# Changing a nanobody's interface with an actinomycete acylphosphatase

The target is an acylphosphatase from Actinomycetes. The site combines a helical face with nearby loops, strands and the end of the chain.

Target sequence: MDDVIRRRALVHGSVQGVGFRFSTEGEADRLEVGGFVRNLRDGTVEVEVEGRPDRVALLLEWLREGPRGARVDRVDVSEVEPVGESAFETRH

Starting nanobody (VHH): QVQLVESGGGMVQPGGSLRLSCAASGFTTSNAASSWVRRAPGKGPEWVSTIDESGDDADYADSVKGRFTISRDNAKNTLYLQMNSLKPEDTALYYCAKMGSKRGKRAHYWGQGTQVTVSS

Here is the predicted structure of the unmutated complex.
Amino acid sequence: MDDVIRRRALVHGSVQGVGFRFSTEGEADRLEVGGFVRNLRDGTVEVEVEGRPDRVALLLEWLREGPRGARVDRVDVSEVEPVGESAFETRH
Amino acid sequence: QVQLVESGGGMVQPGGSLRLSCAASGFTTSNAASSWVRRAPGKGPEWVSTIDESGDDADYADSVKGRFTISRDNAKNTLYLQMNSLKPEDTALYYCAKMGSKRGKRAHYWGQGTQVTVSS
């Protein structure tokens, strides 16, 4: 059975209204990781990503840059339990 | 295979309006989140708007909120962008994007784009 991890990331900066959710969905699909992305009321973007440790790490590194137009100041990462999500979705 | 064709671009004066269309064909399912993205001369892609698969939830870049409206007609596999109160900075090549399969892997599909030019 392949090793599977899940991480929660809170993305701080000028990160809403710039297509962050759209771009994260595209990267997650390319990397074949599951989870979700959503905007929070405090102006942050919340991402949970689940999959192979190497693919999760690549997504987390991408989040530090984000899409063109975003300014990412900080990404706070924490460990969470995998839930068996193979698809990646945008939540509201 | 999957194909997206944008249309409706053109030349318009500031304050004018245009309605863009994106016709989708070759998809095995018509219902997926769909987006508009634009590229101004000399600039990288800028996300404009996304609408969910049902057409009920839409989100917009701050730069276009209140002026642009995304919509979809799932029976016709068509995505729309109504652009009002156009400004010179809206000048760009506008693409639609939709999730689909490419060589067995999921990817965003893109059209060829339709040019919008806003100038006096």
């Amino acid at each position: 059975m392949d090793d599977v991890i899940r991480r929660r990331a809170l993305v701080h900066g000028s990160v809403q209204g710039v297509g962050f959710r759209f771009s994260t969905e595209g990267e997650a699909d390319r990397l074949e990781v599951g989870g979700f992305v959503r905007n929070l009321r405090d102006g942050t973007v919340e991402v949970e990503v689940e999959g192979r440790p190497d693919r999760v790490a690549l997504l987390l590194e991408w989040l530090r840059e984000g899409p063109r137009g975003a300014r990412v100041d900080r990404v706070d990462v924490s460990e969470v339990e995998p839930v068996g999500e193979s698809a990646f979705e945008t939540r509201h | 295979q999957v194909q997206l064709v944008e249309s409706g671009g053109g030349m318009v004066q500031p304050g004018g309006s245009l309605r863009l269309s994106c016709a989708a064909s070759g998809f095995t399912t018509s219902n997926a989140a769909s987006s508009w993205v634009r590229r101004a001369p000399g600039k990288g892609p800028e996300w404009v708007s996304t609408i969910d698969e049902s057409g009920d939830d839409a989100d917009y870049a701050d730069s276009v909120k209140g002026r642009f409206t995304i919509s979809r007609d799932n029976a016709k596999n068509t995505l729309y962008l109504q652009m009002n109160s156009l400004k010179p900075e809206d000048t760009a090549l506008y693409y639609c994007a939709k999730m689909g399969s490419k060589r067995g892997k999921r990817a965003h599909y893109w059209g060829q784009g339709t040019q919008v030019t806003v100038s006096s």

Numbering runs sequentially along each chain and follows no antibody scheme. All structures and binding outcomes here are computed predictions, not measurements.

At the start, binder residues Ser35, Val37, Trp47, His108 and Trp110 surround target Phe22. Binder Asp59, Lys105 and Arg106 form salt bridges with target Arg21, Glu32 and Asp29, respectively. Every change is made to the binder, in its best version so far, called the current lead.

## Round 1: Asp52→Leu

Asp52, in CDR2, has no steady contact with the target. Introduced into the starting design, Asp52→Leu produces a predicted gain in binding and is carried forward.

Leu52 rests against target Thr90, Arg91 and His92. Elsewhere, binder His108 gains a hydrogen bond to target Glu25, while binder Arg106 loses its salt bridge. Leucine probably helps by covering nonpolar parts of the target's tail, where a carboxylate would be costly to bury.

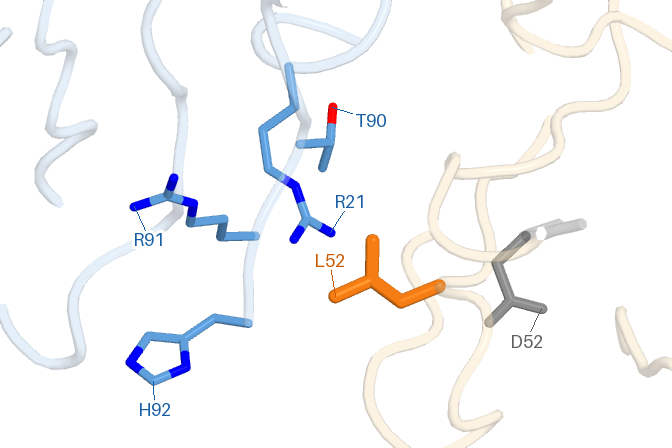
Asp52→Leu near target Arg21, Thr90, Arg91 and His92, with the old side chain gray, the new one orange and target residues blue. These views use one predicted model apiece and draw its polar contacts as dashes; some don't hold up in repeat predictions, and the text doesn't count them.

## Round 2: Glu53→Pro

Glu53, next along CDR2, makes no lasting target contact. If Glu53→Pro is tested, it is expected to come out about level with the current lead, so Glu53 stays.

Proline does not engage the target either, which may explain why removing a charge and stiffening the backbone matters so little.

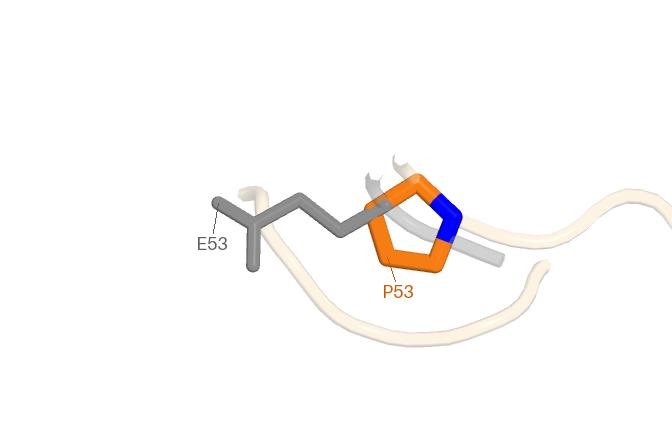
Glu53→Pro, with no target residue close enough to be drawn.

## Round 3: Asp57→Thr + Asp59→Leu

These CDR2 aspartates form salt bridges with target Arg21, and Asp57 also lies against target His92. Swapping in threonine and leucine is predicted to leave a far weaker binder, and the pair is dropped.

The variant cannot be placed reliably on the target. Depriving Arg21 of its acidic partners is a plausible cause, though this round cannot separate the changes.

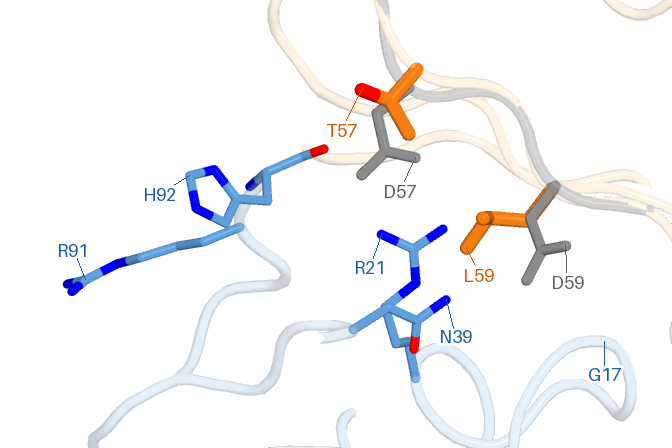
Asp57→Thr + Asp59→Leu laid onto the earlier design's pose, near target Gly17, Arg21, Asn39, Arg91 and His92.

## Round 4: Thr29→Ser + Met99→His

Thr29 in CDR1 has no steady target contact, while Met99 in CDR3 leans on target Glu25. When introduced into this binder, the pair improves predicted binding, and both changes are kept.

Ser29 stays unengaged. His99 touches and hydrogen-bonds to target Glu25 and Asp29, while binder Lys105 loses its salt bridge. A hydrogen-bond donor probably suits this acidic helix better than methionine does, although neither change is tested alone.

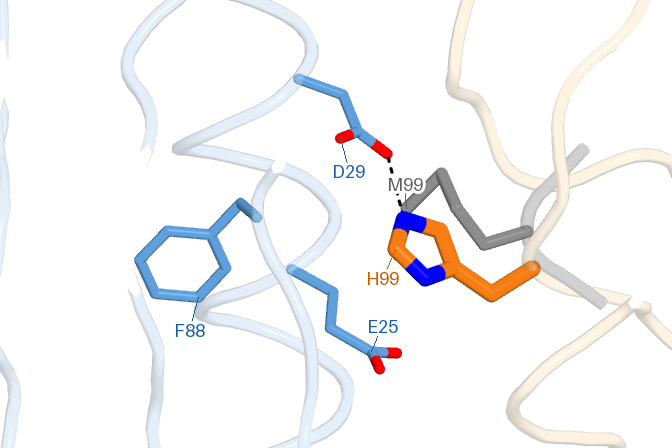
Met99→His beside target Glu25, Asp29 and Phe88.

## Round 5: Thr50→Tyr + His108→Val

Thr50 in CDR2 grazes target Phe22. His108 in CDR3 lies against target Phe22 and Glu25, hydrogen-bonding to the latter. Introduced into the current lead, the pair produces a large predicted loss in binding and is discarded.

No dependable binding arrangement emerges. Tyrosine may crowd Phe22, and valine cannot supply the side-chain hydrogen bond; either or both could be responsible.

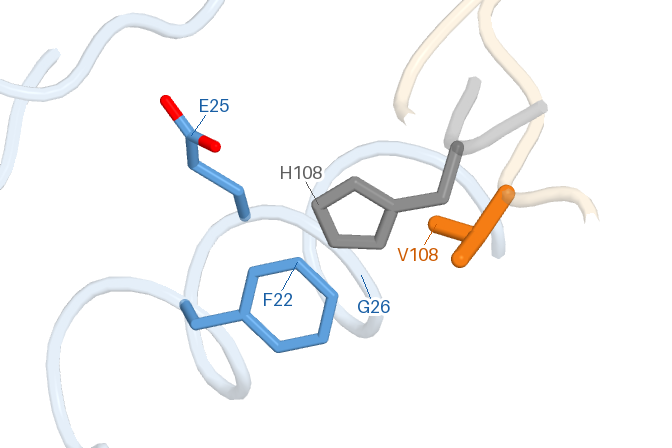
His108→Val beside target Phe22, Glu25 and Gly26.

## Round 6: Ala107→Gly

Ala107, in CDR3, only brushes target Asp29. If Ala107→Gly is tested, it is expected to come out ahead of the current lead, so it is adopted.

Gly107 makes the same faint contact. Binder Asp57 gains a hydrogen bond to target His92, and binder Arg106 loses contact with target Ala87. The local contacts do not explain the gain, though glycine's backbone freedom may let the loop settle more comfortably.

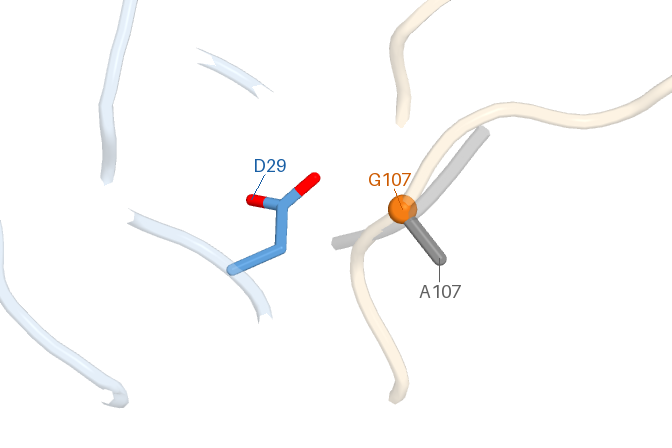
Ala107→Gly beside target Asp29.

## Round 7: Leu52→Asp

Leu52 covers target Thr90, Arg91 and His92. Swapping the original aspartate back in is predicted to leave a much weaker binder, so leucine stays.

Asp52 has no steady hold on the target. Binder Asp57 lets go of target His92, binder Asp59 loses a hydrogen bond to target Asn39, and binder Lys43 approaches the like-charged target Arg68. This suggests that leucine helps seat the whole nanobody.

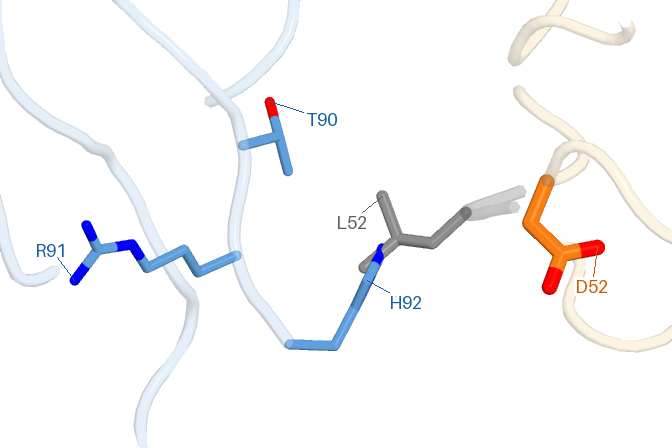
Leu52→Asp beside target Thr90, Arg91 and His92.

## Round 8: His99→Phe

In the current lead, His99 touches target Glu25 and Asp29 and hydrogen-bonds to Asp29. When introduced into this binder, His99→Phe severely impairs predicted binding and is not kept.

Phe99 retains only the packing against Asp29. Binder Arg106 loses a hydrogen bond to the backbone of target Ala28 and regains contact with target Ala87. An aromatic ring alone seems insufficient here, probably because the acidic surface needs a polar partner.

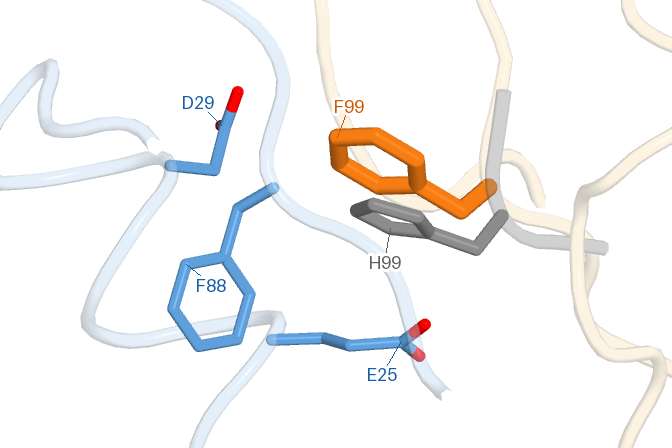
His99→Phe beside target Glu25, Asp29 and Phe88.

## Round 9: Leu52→His

Histidine replaces the leucine lying across target Thr90, Arg91 and His92. Introduced into the current lead, it produces a large loss in computed binding, and Leu52 is retained.

His52 reaches only target His92. As with aspartate, the neighbouring CDR2 hydrogen bonds to target His92 and Asn39 disappear, and binder Lys43 nears target Arg68. A flat, polar ring apparently cannot reproduce leucine's fit.

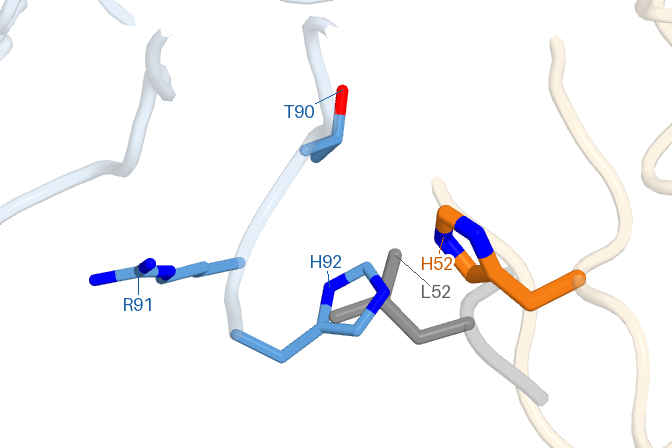
Leu52→His beside target Thr90, Arg91 and His92.

## Round 10: Asp59→Glu + His108→Tyr

Asp59 pairs with target Arg21 and hydrogen-bonds to target Asn39, while His108 engages target Phe22 and Glu25. If these changes are tested together, they are expected to come out behind the current lead, so neither is kept.

Both new side chains preserve those interactions, and Glu59 adds a hydrogen bond to the backbone of target Gly17. However, binder Ala97 loses contact with Phe22. The contacts explain little, though the larger residues might disturb a close fit.

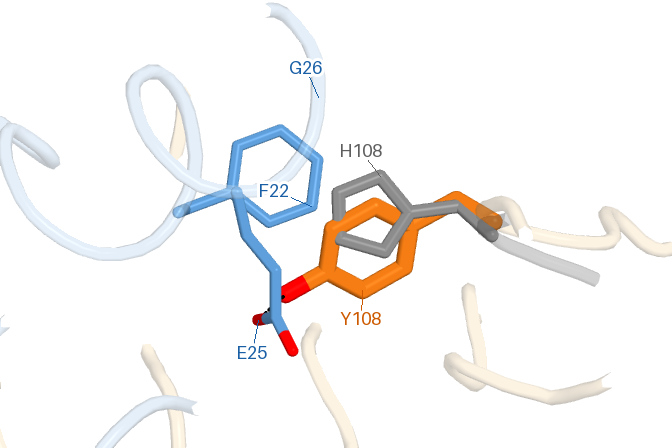
His108→Tyr beside target Phe22, Glu25 and Gly26.

## Round 11: Asn31→Gly + Ser54→Thr + Asp57→Pro

Asn31 in CDR1 skims target Glu89. Ser54 and Asp57 hydrogen-bond to target His92, and Asp57 also pairs with target Arg21. Swapping in all three changes is predicted to leave a weaker binder, and the current lead stands.

Gly31 and Thr54 make no steady contact, and Pro57 merely rests against His92. The lost salt bridge and hydrogen bonds are likely contributors, but no single change can be blamed.

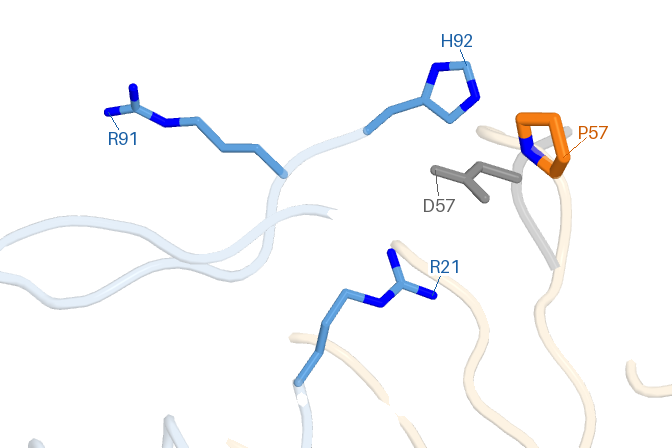
Asp57→Pro beside target Arg21, Arg91 and His92.

## Round 12: Ser54→Asn

Ser54, in CDR2, hydrogen-bonds to target His92. When introduced into this binder, Ser54→Asn has essentially no effect on predicted binding, and serine remains.

Asn54 has no lasting target contact. The serine's hydrogen bond therefore looks dispensable, and is probably not enough to account for the previous round's loss.

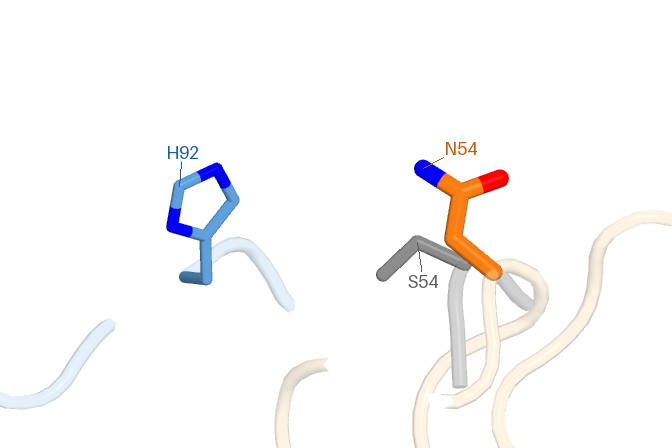
Ser54→Asn beside target His92.

## Round 13: Ser35→Met + Leu52→Tyr

Ser35 in CDR1 borders target Phe22, and Leu52 sits on the target's tail. Introduced into the current lead, the pair produces a steep predicted loss in binding and is set aside.

The variant's position on the target is too uncertain to assign contacts. Both changes add bulk where the surfaces already meet, so crowding at either spot is plausible.

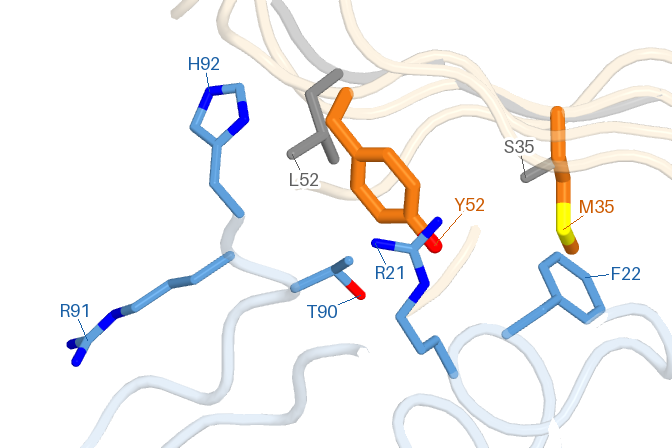
Ser35→Met + Leu52→Tyr laid onto the earlier design's pose, near target Arg21, Phe22, Thr90, Arg91 and His92.

## Round 14: Asp59→Leu

Asp59 links to target Arg21 by a salt bridge and to target Asn39 by a hydrogen bond. If Asp59→Leu is tested alone, it is expected to come out far behind the current lead, so aspartate stays.

No trustworthy pose results. Leucine is similar in shape but can form neither interaction, which points to the carboxylate as the important feature. This change could suffice to explain round 3, leaving the effect of Asp57→Thr unknown.

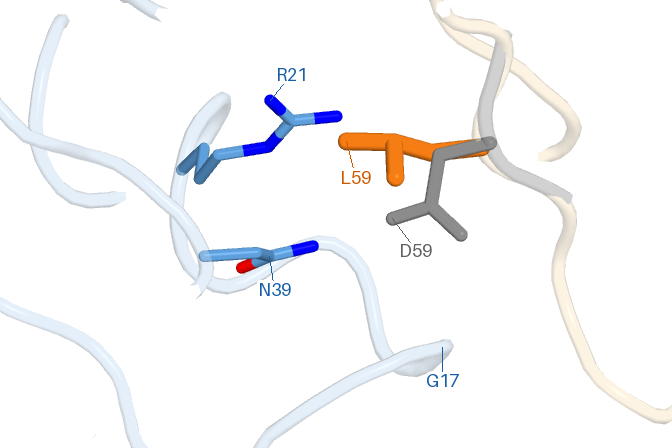
Asp59→Leu laid onto the earlier design's pose, near target Gly17, Arg21 and Asn39.

## Round 15: His108→Glu

His108 presses against target Phe22 and hydrogen-bonds to target Glu25. Swapping in glutamate is predicted to leave a far weaker binder, and the change is dropped.

Glu108 hardly reaches Phe22 and no longer engages Glu25. Binder Asp59 gains packing against target Arg21. The likely cost is losing a ring beside Phe22 while bringing negative charge toward an acidic residue.

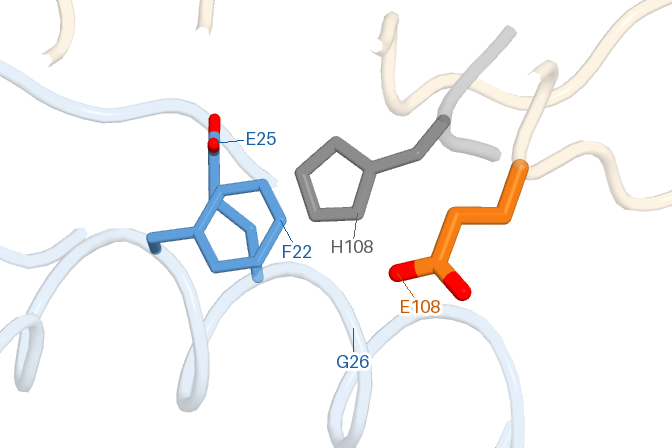
His108→Glu beside target Phe22, Glu25 and Gly26.

## Round 16: Leu52→Asp + Gly55→Ser + His99→Phe

Leu52 contacts the target's tail, Gly55 in CDR2 has no steady partner, and His99 meets target Glu25 and Asp29. When introduced into this binder, the three changes greatly impair predicted binding, and none is kept.

Asp52 only grazes target His92, Ser55 stays unengaged, and Phe99 touches Glu25 and Asp29 without hydrogen bonding. Binder Gly107 gains a backbone hydrogen bond to Asp29, but binder Asp57 and Asp59 lose their hydrogen bonds to target His92 and Asn39. The result fits the separate losses from Leu52→Asp and His99→Phe; the role of Gly55→Ser is unresolved.

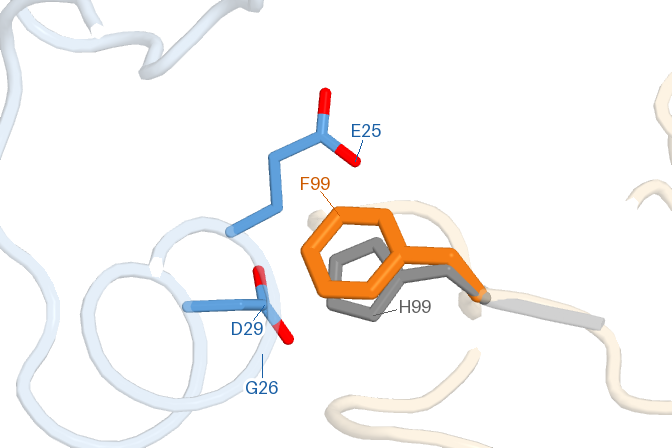
His99→Phe near target Glu25, Gly26 and Asp29, with the old binder laid onto the new pose.

## Round 17: Ala33→Ser + Ala58→Ile + Lys105→Gly

Ala33 in CDR1 lightly touches target Glu25 and Thr90. Ala58 in CDR2 and Lys105 in CDR3 have no steady target contact at this stage. Introduced into the current lead, these changes produce a predicted gain in binding, and all are kept.

Ser33 hydrogen-bonds to Glu25, while Ile58 and Gly105 remain unengaged. The added hydroxyl is the most visible explanation, but the other changes could contribute through loop shape.

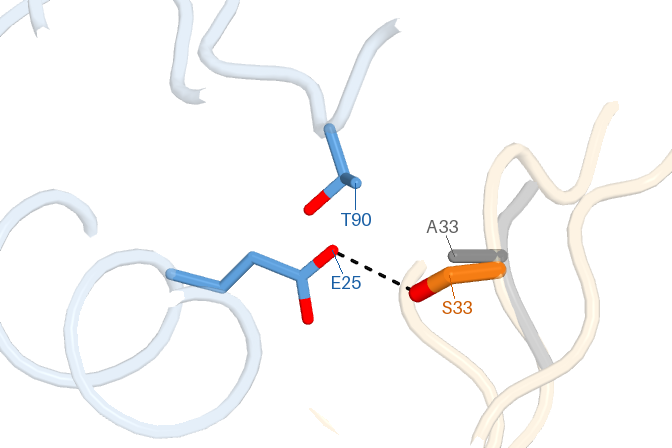
Ala33→Ser beside target Glu25 and Thr90.

## The best design

The best design carries Thr29→Ser + Ala33→Ser + Asp52→Leu + Ala58→Ile + Met99→His + Lys105→Gly + Ala107→Gly. It is predicted to bind far better than the start, with a confidently modelled interface.

Final sequence: QVQLVESGGGMVQPGGSLRLSCAASGFTSSNASSSWVRRAPGKGPEWVSTILESGDDIDYADSVKGRFTISRDNAKNTLYLQMNSLKPEDTALYYCAKHGSKRGGRGHYWGQGTQVTVSS

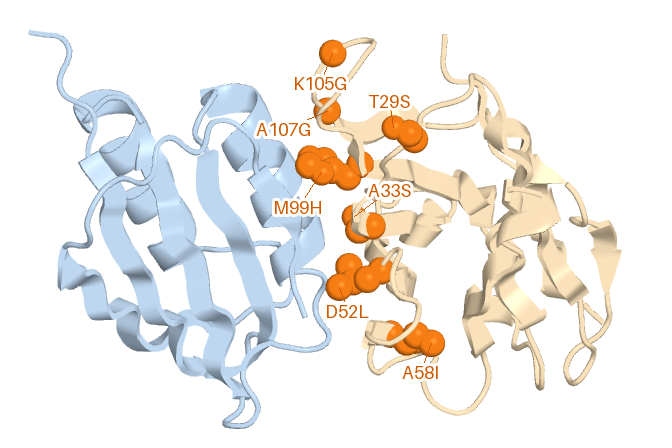
The whole final complex, with the target pale blue, the binder pale orange and side chains that differ from the start as orange spheres.

## What this target wants from a binder

The predictions favor a snug enclosure for target Phe22, formed by binder Ser35, Val37, Trp47, Ala97, His108 and Trp110. Added bulk around it fares poorly, though that evidence comes only from combined changes.

Along the acidic helix, they favor hydrogen-bond donors: binder Ser33 and His108 for target Glu25, and binder His99 for target Asp29. In the final model, binder Arg106 also pairs with Asp29 and hydrogen-bonds to the target backbone at Ala28, Val33 and Ser86.

In CDR2, they favor aliphatic Leu52 against the target's tail and carboxylates facing target Arg21, with firmer evidence for binder Asp59 than for Asp57. Binder positions 53 and 54 tolerate the single changes tried, and glycine is preferred to alanine at 107.

The clearest things to avoid in the binder, according to the predictions, are aspartate or histidine at 52, leucine at 59, phenylalanine at 99 and glutamate at 108.